# Fitting a nanobody to a HEAT repeat protein

A glutamate projects from one of the target's helices, where the nanobody's CDR2 and CDR3 loops both meet it. The target is a HEAT repeat domain-containing protein from Cupriavidus.

Target sequence: MTMKYQDIMEIPKSQVDLALGSNLPETVANACLSIAHFEKDWKWVLERLCGVANDVSQLSSLRNLAVTCIGHVVRTNPTANTDIMRHILEQFANDPKISGAASDALDDLKIFGGRIDADNG

Starting nanobody: QVQLQESGGGLVQAGGSLRLSCAASGRTASNLNVGWFRQAPGKEREFVTAIGYLFGTTNYADSVKGRFTISRDNAKNTAYLQMNSLKPEDTAVYYCAGSGTTPRLSPEIAKYWGQGTQVTVSS

Modelled complex:
């Protein structure tokens, strides 16, 4: 028996939006991880991760996971390192429930060099 | 918590135009993906259009492409639906709907709903 060391269960793109609206925390968490790691359209991904992070009615652990996933997507997709993403992460850093994850993501933006995409906004 | 309130419905002649507004209020209203659904008598509620808060990405049902335009004014937390070249089959109650978690709206995914505004297009 050969085991792979990836704990992320990829879900089909067509199922993601329903999963993100689930009442089951593990379903939401897996959807965040799945899109951050397997989906190539980073705008599509960031729209959804930001949606989870912005949902103040959501568990703080899931909101923090979403922000951590945003950091991953921006780190692995340099064109996503935009003024729009910096501003949203700064808003998240002002929310005590998610500020740690947001500060980590902002540090990633600084480390990997800012690209200002004038056409993105 | 977010509350949505539609306005701008009414009676209009075929070929005419109407603009609906959806005002969002609440702490995260500026970060809300907003869209419109409609329901004609005896029919299921159907998706019309949506706009995402982050990148302003728009989606339209095929039946309204080219005639309807969604936009938003983030300063007012308000989304607008401009409806041109209206047809009698556009007659429906139009509902504003929103989701904080995903820009893809469906009746199952939308968390916030307005009360609806009637649009009637006469022949």
């Amino acid at each position: 028996m050969t085991m792979k060391y990836q704990d992320i269960m990829e879900i089909p793109k067509s199922q993601v939006d329903l999963a993100l609206g689930s009442n089951l925390p593990e379903t939401v968490a897996n959807a965040c991880l799945s899109i951050a790691h397997f989906e190539k359209d980073w705008k599509w991904v960031l729209e959804r991760l930001c949606g989870v992070a912005n949902d103040v009615s959501q568990l703080s652990s899931l909101r923090n996971l979403a922000v951590t996933c945003i950091g991953h997507v921006v780190r692995t997709n340099p064109t996503a390192n935009t003024d729009i993403m910096r501003h949203i992460l700064e808003q998240f850093a002002n929310d005590p429930k998610i500020s740690g994850a947001a500060s980590d993501a902002l540090d990633d933006l600084k480390i990997f060099g800012g690209r200002i995409d004038a056409d993105n906004g | 918590q977010v509350q949505l309130q539609e306005s701008g419905g009414g009676l209009v002649q075929a070929g005419g135009s109407l603009r609906l507004s959806c005002a969002a209020s609440g702490r995260t209203a500026s970060n809300l993906n907003v869209g419109w659904f409609r329901q004609a008598p005896g029919k299921e509620r159907e998706f019309v259009t949506a706009i995402g808060y982050l990148f302003g990405t728009t989606n339209y049902a095929d039946s309204v492409k080219g005639r309807f335009t969604i936009s938003r004014d983030n300063a007012k937390n308000t989304a607008y639906l401009q409806m041109n070249s209206l047809k009698p089959e556009d007659t429906a109650v139009y509902y504003c709907a929103g989701s904080g978690t995903t820009p893809r709206l469906s009746p199952e995914i939308a968390k916030y709903w307005g009360q609806g505004t009637q649009v009637t297009v006469s022949s």

All structures and outcomes here are computed predictions, and none has been checked by experiment. Residues are numbered sequentially along each chain, without an antibody numbering scheme.

## Mutant 1: F55D and T57R

Problem: In CDR2, Phe55 rests against the target's Lys43, Glu47 and Ile84, and Thr57 hydrogen-bonds to that glutamate. Relative to the start, is the F55D/T57R mutant a tighter or a looser binder?

Solution: Far looser, by prediction, so the starting design stays. No reliable bound arrangement emerges. Replacing an aromatic ring with a negative charge near Glu47 is plausibly costly, though either change could be responsible.

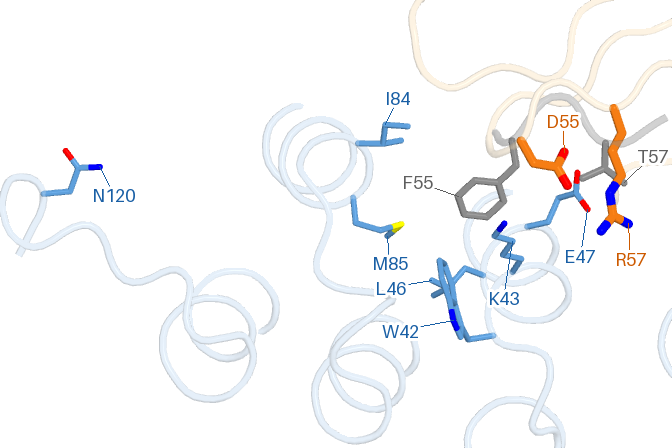
F55D and T57R near target Lys43, Glu47 and Ile84, with old side chains gray, new ones orange and target residues blue. Throughout, dashed lines are the polar contacts of just the one model drawn; the text goes by what most predictions agree on, which may be fewer bonds.

## Mutant 2: T101P and I109N

Problem: In CDR3, Thr101 touches target Gly51, and Ile109 touches target Asp17. Is T101P with I109N a gain or a loss for binding?

Solution: Seemingly a wash in the model, and neither is kept. Pro101 meets target Leu20, Asn109 finds no steady partner, and binder Lys111 loses its salt bridge to target Asp55. New contacts, such as binder Tyr53 with target Cys50, may offset the losses.

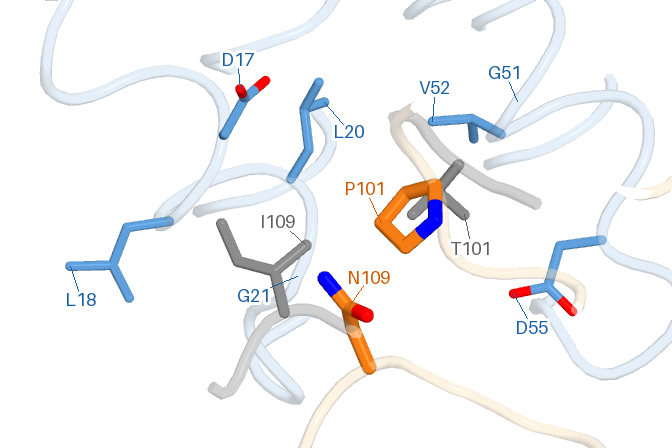
T101P and I109N with target Asp17, Leu20 and Gly51.

## Mutant 3: T57K and I109K

Problem: Binder Thr57 hydrogen-bonds to target Glu47, and Ile109 lies against target Asp17. Will the target be bound less tightly after T57K and I109K?

Solution: Yes, much less tightly, the prediction says, and both are dropped. The binder's placement becomes uncertain, leaving the cause unclear. Putting lysines near acidic residues evidently does not guarantee useful salt bridges.

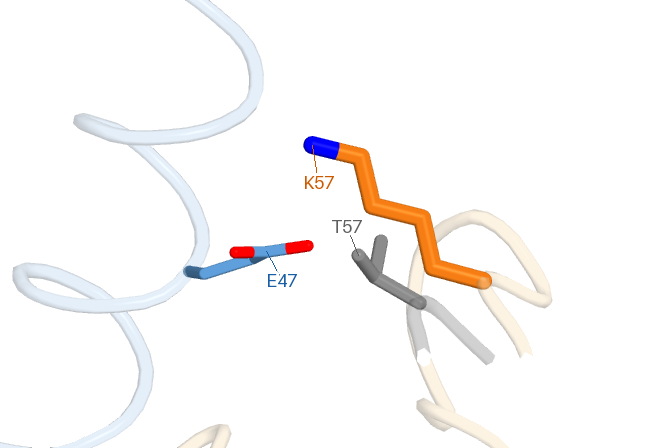
T57K beside target Glu47.

## Mutant 4: T57S and P103N

Problem: Target Glu47 takes a hydrogen bond from binder Thr57 and leans on Pro103 of CDR3. With T57S and P103N, does the binder become less sticky?

Solution: Yes, it is predicted to be less sticky, so the start stands. The model cannot place it with confidence. Serine retains a hydroxyl whereas asparagine gives up proline's rigid ring, which makes P103N a suspect without proving it.

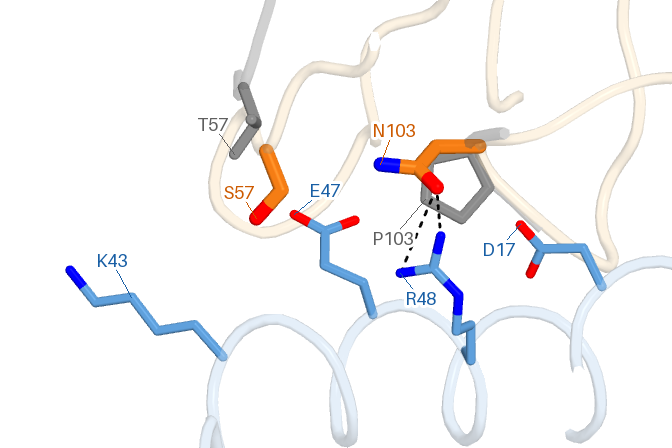
P103N and T57S near target Lys43, Glu47 and Arg48.

## Mutant 5: P103M

Problem: The ring of binder Pro103 sits against target Glu47. Would P103M alone tighten or loosen the grip?

Solution: Loosen it greatly, as computed, and proline stays. No dependable complex results. Methionine is also nonpolar but long and flexible, suggesting that proline's compact shape or its restraint on the backbone matters here.

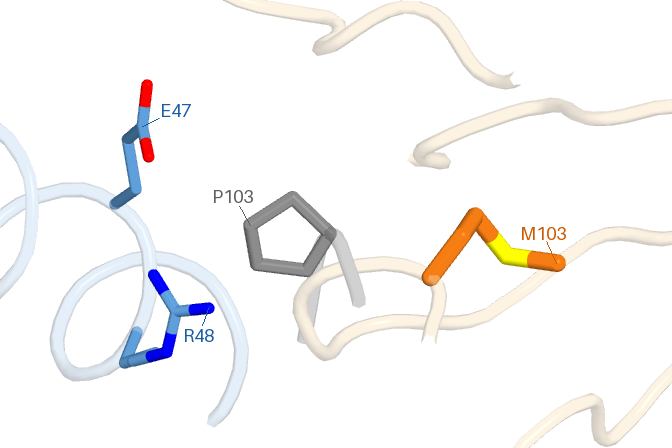
P103M laid onto the earlier design's pose, beside target Glu47 and Arg48.

## Mutant 6: K111Y

Problem: Lys111 of CDR3 forms a salt bridge with target Asp55. Relative to the best design so far, is K111Y a tighter or a looser binder?

Solution: Looser in the prediction, so lysine remains. The new contacts are uncertain. Tyrosine cannot pair charges with aspartate, but mutant 2 loses that bridge at no net cost, so the ring's bulk may also matter.

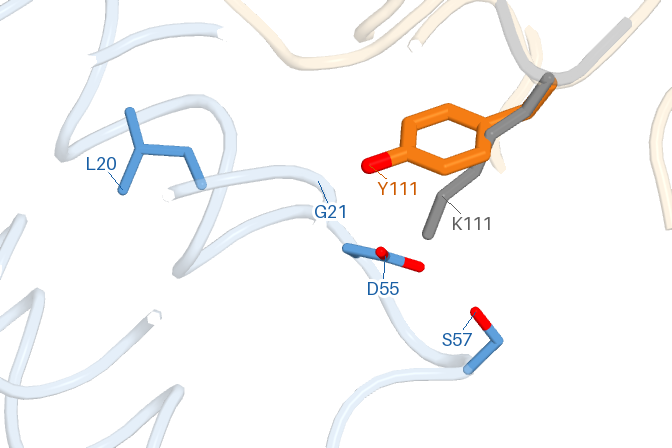
K111Y overlaid on the earlier design's pose, near target Asp55 and Ser57.

## Mutant 7: T101F and T102Y

Problem: Binder Thr101 touches target Gly51, while its neighbor Thr102 hydrogen-bonds to target Asp17. Are T101F and T102Y together a gain or a loss?

Solution: A predicted loss, and neither is adopted. The model settles on no clear docking. Two large rings may crowd the loop against the helices, or the threonine's hydrogen bond may be missed.

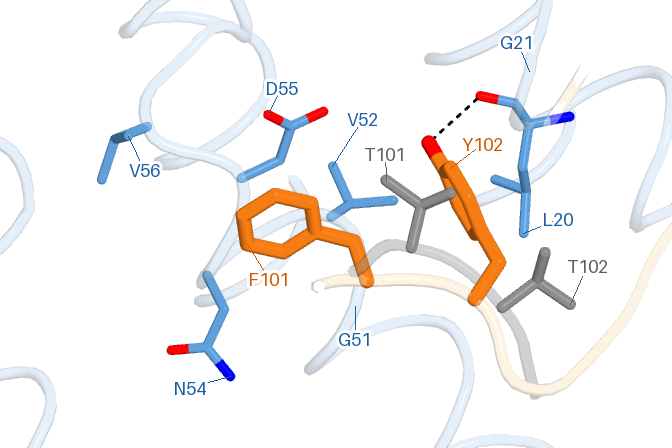
T101F and T102Y with target Leu20, Gly51, Val52 and Asp55.

## Mutant 8: G100H

Problem: Gly100 of CDR3 only grazes the target's Gly51 and Val52. Will the target be bound less tightly after G100H?

Solution: No, far more tightly by prediction, making this the best design so far. His100 presses against target Asp55, and binder Phe55 gains target Leu46, although binder Leu54 and Thr101 let go of target Glu47 and Gly51, respectively. The ring probably fills space that glycine leaves empty.

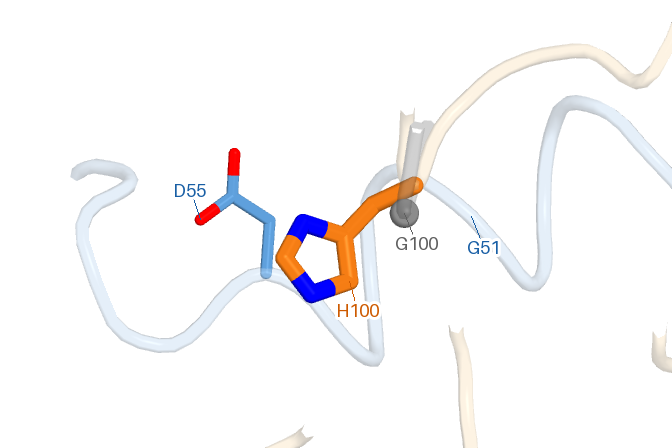
G100H beside target Gly51 and Asp55.

## Mutant 9: I109T

Problem: With His100 in place, binder Ile109 contacts the target's Asp17 and Leu18. Does I109T make the binder less sticky?

Solution: No, it is modelled as about equally sticky, and isoleucine stays. Threonine still reaches Asp17 but not Leu18, suggesting that this nonpolar contact contributes little.

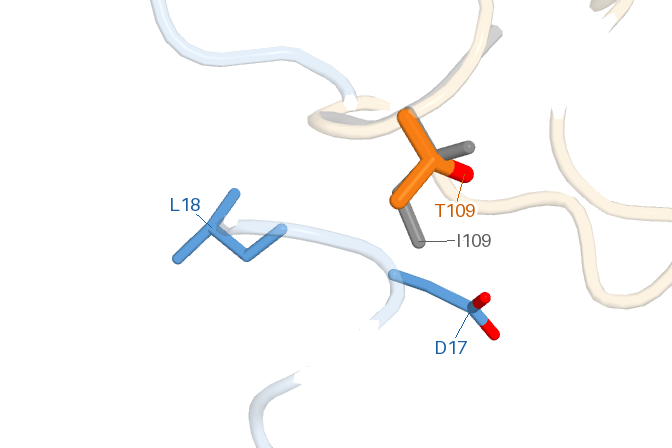
I109T beside target Asp17 and Leu18.

## Mutant 10: N31R and F55L

Problem: Asn31 of CDR1 hydrogen-bonds to target Asn54, and binder Phe55 nestles among the target's Trp42, Lys43, Leu46, Glu47 and Ile84. Would N31R with F55L tighten or loosen the grip?

Solution: Loosen it sharply, in the model, so both are discarded. Arg31 still hydrogen-bonds to Asn54, but binder Tyr53 no longer does, and Leu55 reaches only Lys43. Losing the ring's broad contact is a likely cause, though it is not isolated here.

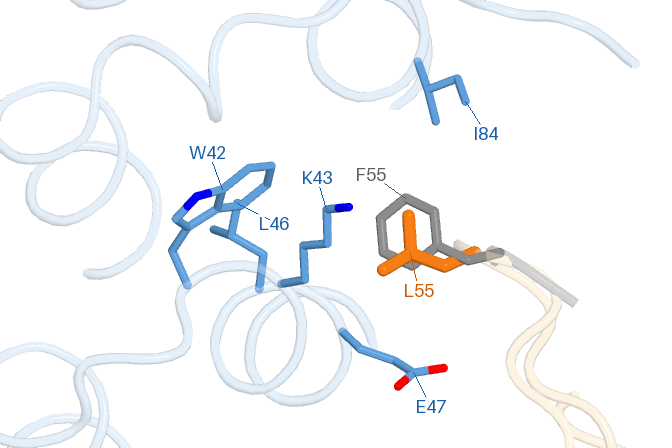
F55L among target Trp42, Lys43, Leu46, Glu47 and Ile84.

## Mutant 11: Y53T and T102K

Problem: Tyr53 of CDR2 hydrogen-bonds to target Asn54, as binder Thr102 does to target Asp17 and Arg48. Is Y53T/T102K tighter or looser than the best design so far?

Solution: Far looser, as predicted, and it is set aside. No trustworthy placement emerges. Threonine may be too short to reach Asn54, and lysine may be repelled by Arg48.

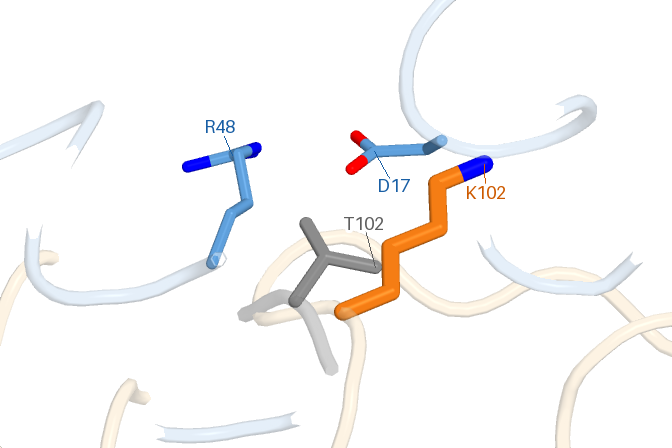
T102K near target Asp17 and Arg48.

## Mutant 12: F55H

Problem: Binder Phe55 covers the target's Trp42, Leu46 and Ile84, along with Lys43 and Glu47. Is F55H a gain or a loss for binding?

Solution: A large computed loss, so phenylalanine stays. Histidine's contacts cannot be assigned reliably. Its ring is smaller and more polar, which suggests that this patch needs a broad hydrophobic face.

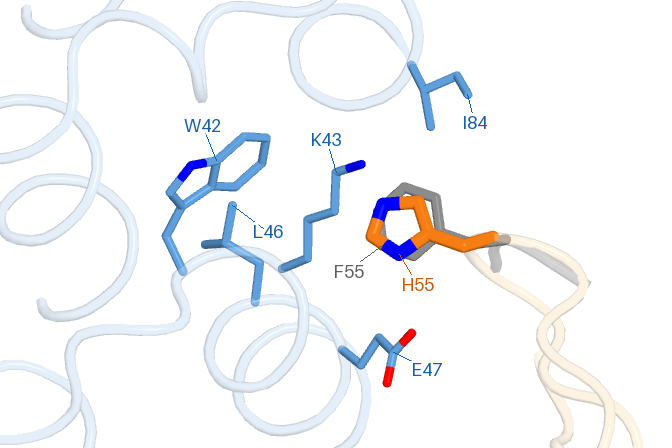
F55H with target Trp42, Lys43, Leu46, Glu47 and Ile84.

## Mutant 13: T28G and I109V

Problem: Thr28 of CDR1 rests on target Val56, and binder Ile109 on target Asp17 and Leu18. Will the target be bound less tightly after T28G and I109V?

Solution: No, more tightly by prediction, and both are carried forward. Val109 keeps the same partners, while Gly28 hardly reaches Val56. Binder Thr101 gains target Val52, and binder Arg27 approaches the similarly charged target Lys97. These contacts do not clearly explain the gain.

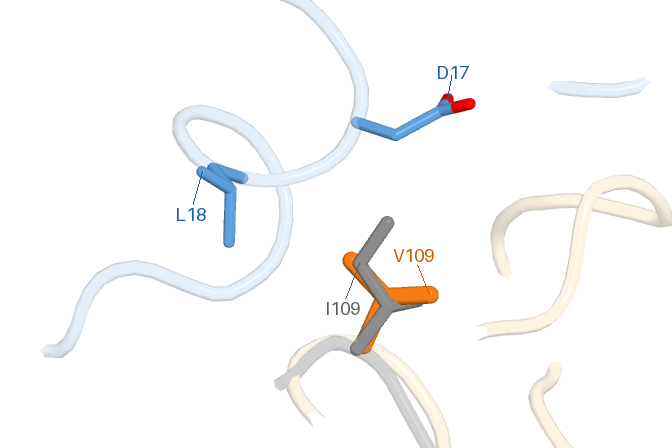
I109V beside target Asp17 and Leu18.

## Mutant 14: N31D

Problem: Binder Asn31 now touches target Asn54 without a hydrogen bond. With N31D, does the binder become less sticky?

Solution: No, it is expected to be about as sticky, and the change is not kept. Asp31 holds the same contact, binder Thr101 regains target Gly51, and binder Arg27 leaves target Lys97. Aspartate's similar shape probably suffices.

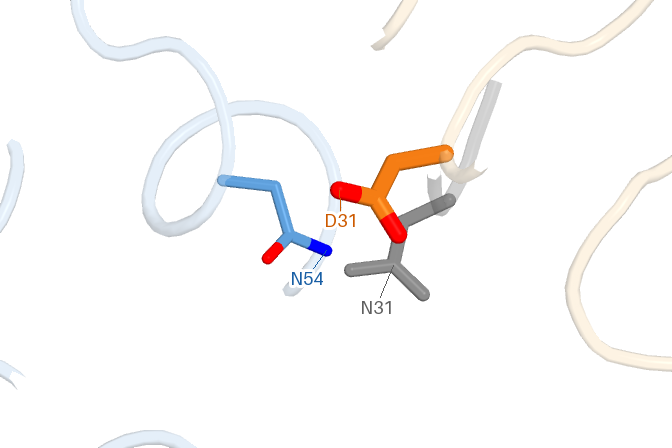
N31D beside target Asn54.

## Mutant 15: N31F and L54I

Problem: Binder Asn31 touches target Asn54, while Leu54 of CDR2 fits among the target's Leu46, Glu47, Cys50 and Ile88. Would N31F with L54I tighten or loosen the grip?

Solution: Loosen it, the model predicts, so neither is retained. Phe31 adds target Gln91, but Ile54 loses Leu46 and Glu47. Isoleucine branches nearer the backbone and may fit less well, although the new phenylalanine could share the blame.

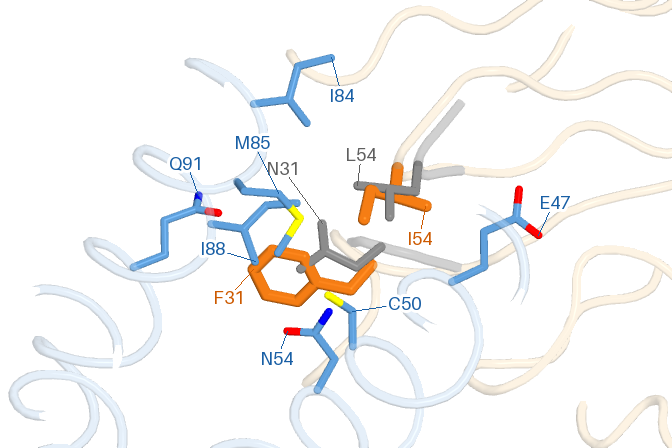
L54I and N31F with target Glu47, Cys50, Asn54, Ile88 and Gln91.

## Mutant 16: H100Y and R104D

Problem: In CDR3, His100 lies against target Gly51 and Asp55, and Arg104 just brushes target Asp17 and Arg48. Is H100Y/R104D a tighter or a looser binder?

Solution: Tighter, as computed, and it becomes the best design so far. Tyr100 keeps histidine's partners and adds target Asn54. Asp104 forms a salt bridge with Arg48, despite sitting near the negative Asp17. The larger ring, the new charge pair or both may help.

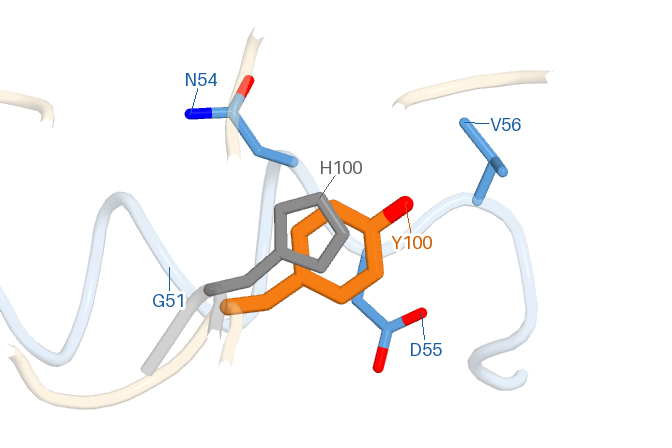
H100Y with target Gly51, Asn54 and Asp55.

## Mutant 17: Y100T

Problem: Binder Tyr100 spans the target's Gly51, Asn54 and Asp55. Is Y100T a gain or a loss for binding?

Solution: A loss, by prediction, so tyrosine stays. Threonine scarcely reaches Gly51 and Asp55, and binder Thr101 loses target Leu20. Like the original glycine, threonine seems too small to cover this surface.

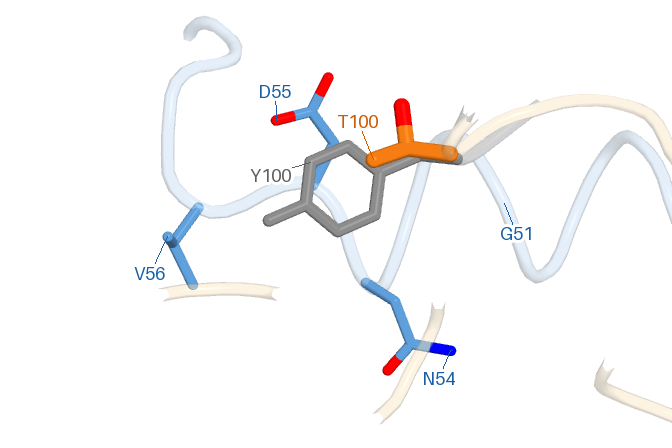
Y100T with target Gly51, Asn54 and Asp55.

## Mutant 18: R27P and Y112F

Problem: Arg27 of CDR1 leans on target Val56, and Tyr112 of CDR3 skims target Asp55 and Ser57. Will the target be bound less tightly after R27P and Y112F?

Solution: No, about equally tightly in the model, and neither is adopted. Pro27 only grazes Val56, Phe112 has no lasting partner, and binder Thr101 picks up target Gly51. Both positions appear peripheral.

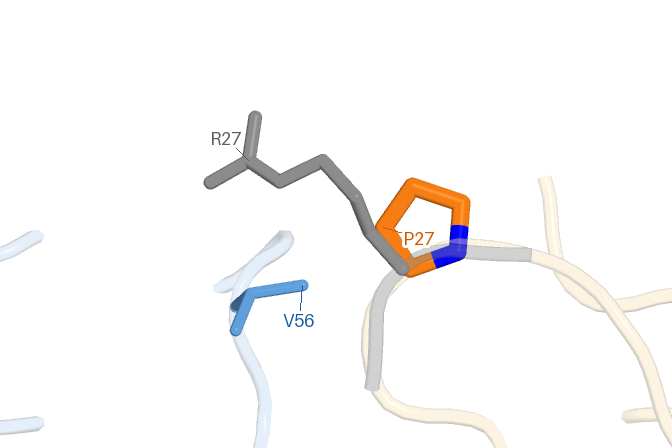
R27P beside target Val56.

## What this target wants from a binder

The best design overall is mutant 16, which carries T28G, G100Y, R104D and I109V and is predicted to bind far better than the start.

Final sequence: QVQLQESGGGLVQAGGSLRLSCAASGRGASNLNVGWFRQAPGKEREFVTAIGYLFGTTNYADSVKGRFTISRDNAKNTAYLQMNSLKPEDTAVYYCAGSYTTPDLSPEVAKYWGQGTQVTVSS

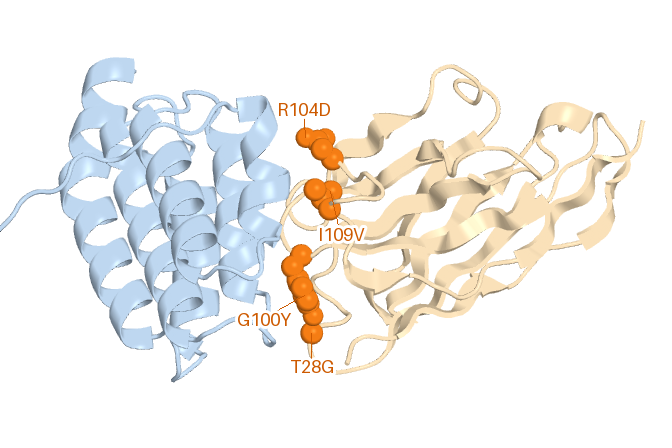
The whole final complex, with the target pale blue, the binder pale orange and side chains that differ from the start as orange spheres.

In CDR2, the predictions favor a hydrophobic anchor, Phe55 and probably Leu54, on the target's helical patch around Trp42, Leu46 and Cys50. In CDR3, they favor compact Pro103 against target Glu47 and a ring at position 100, tyrosine or histidine, over target Gly51 and Asp55.

The favored design also matches the target's charged residues. Binder Thr102 hydrogen-bonds to Asp17 and Arg48, binder Lys111 pairs with Asp55, and binder Asp104 pairs with Arg48, although positions 102 and 104 are never changed alone. Binder positions 27, 31, 101, 109 and 112 each tolerate some substitution.

The predictions argue against smaller or more polar residues at binder position 55, a small residue at 100, tyrosine at 111 and replacing Pro103. Less certainly, since the evidence comes from paired changes, they also disfavor long positive side chains at position 57, even with the target's glutamate so close.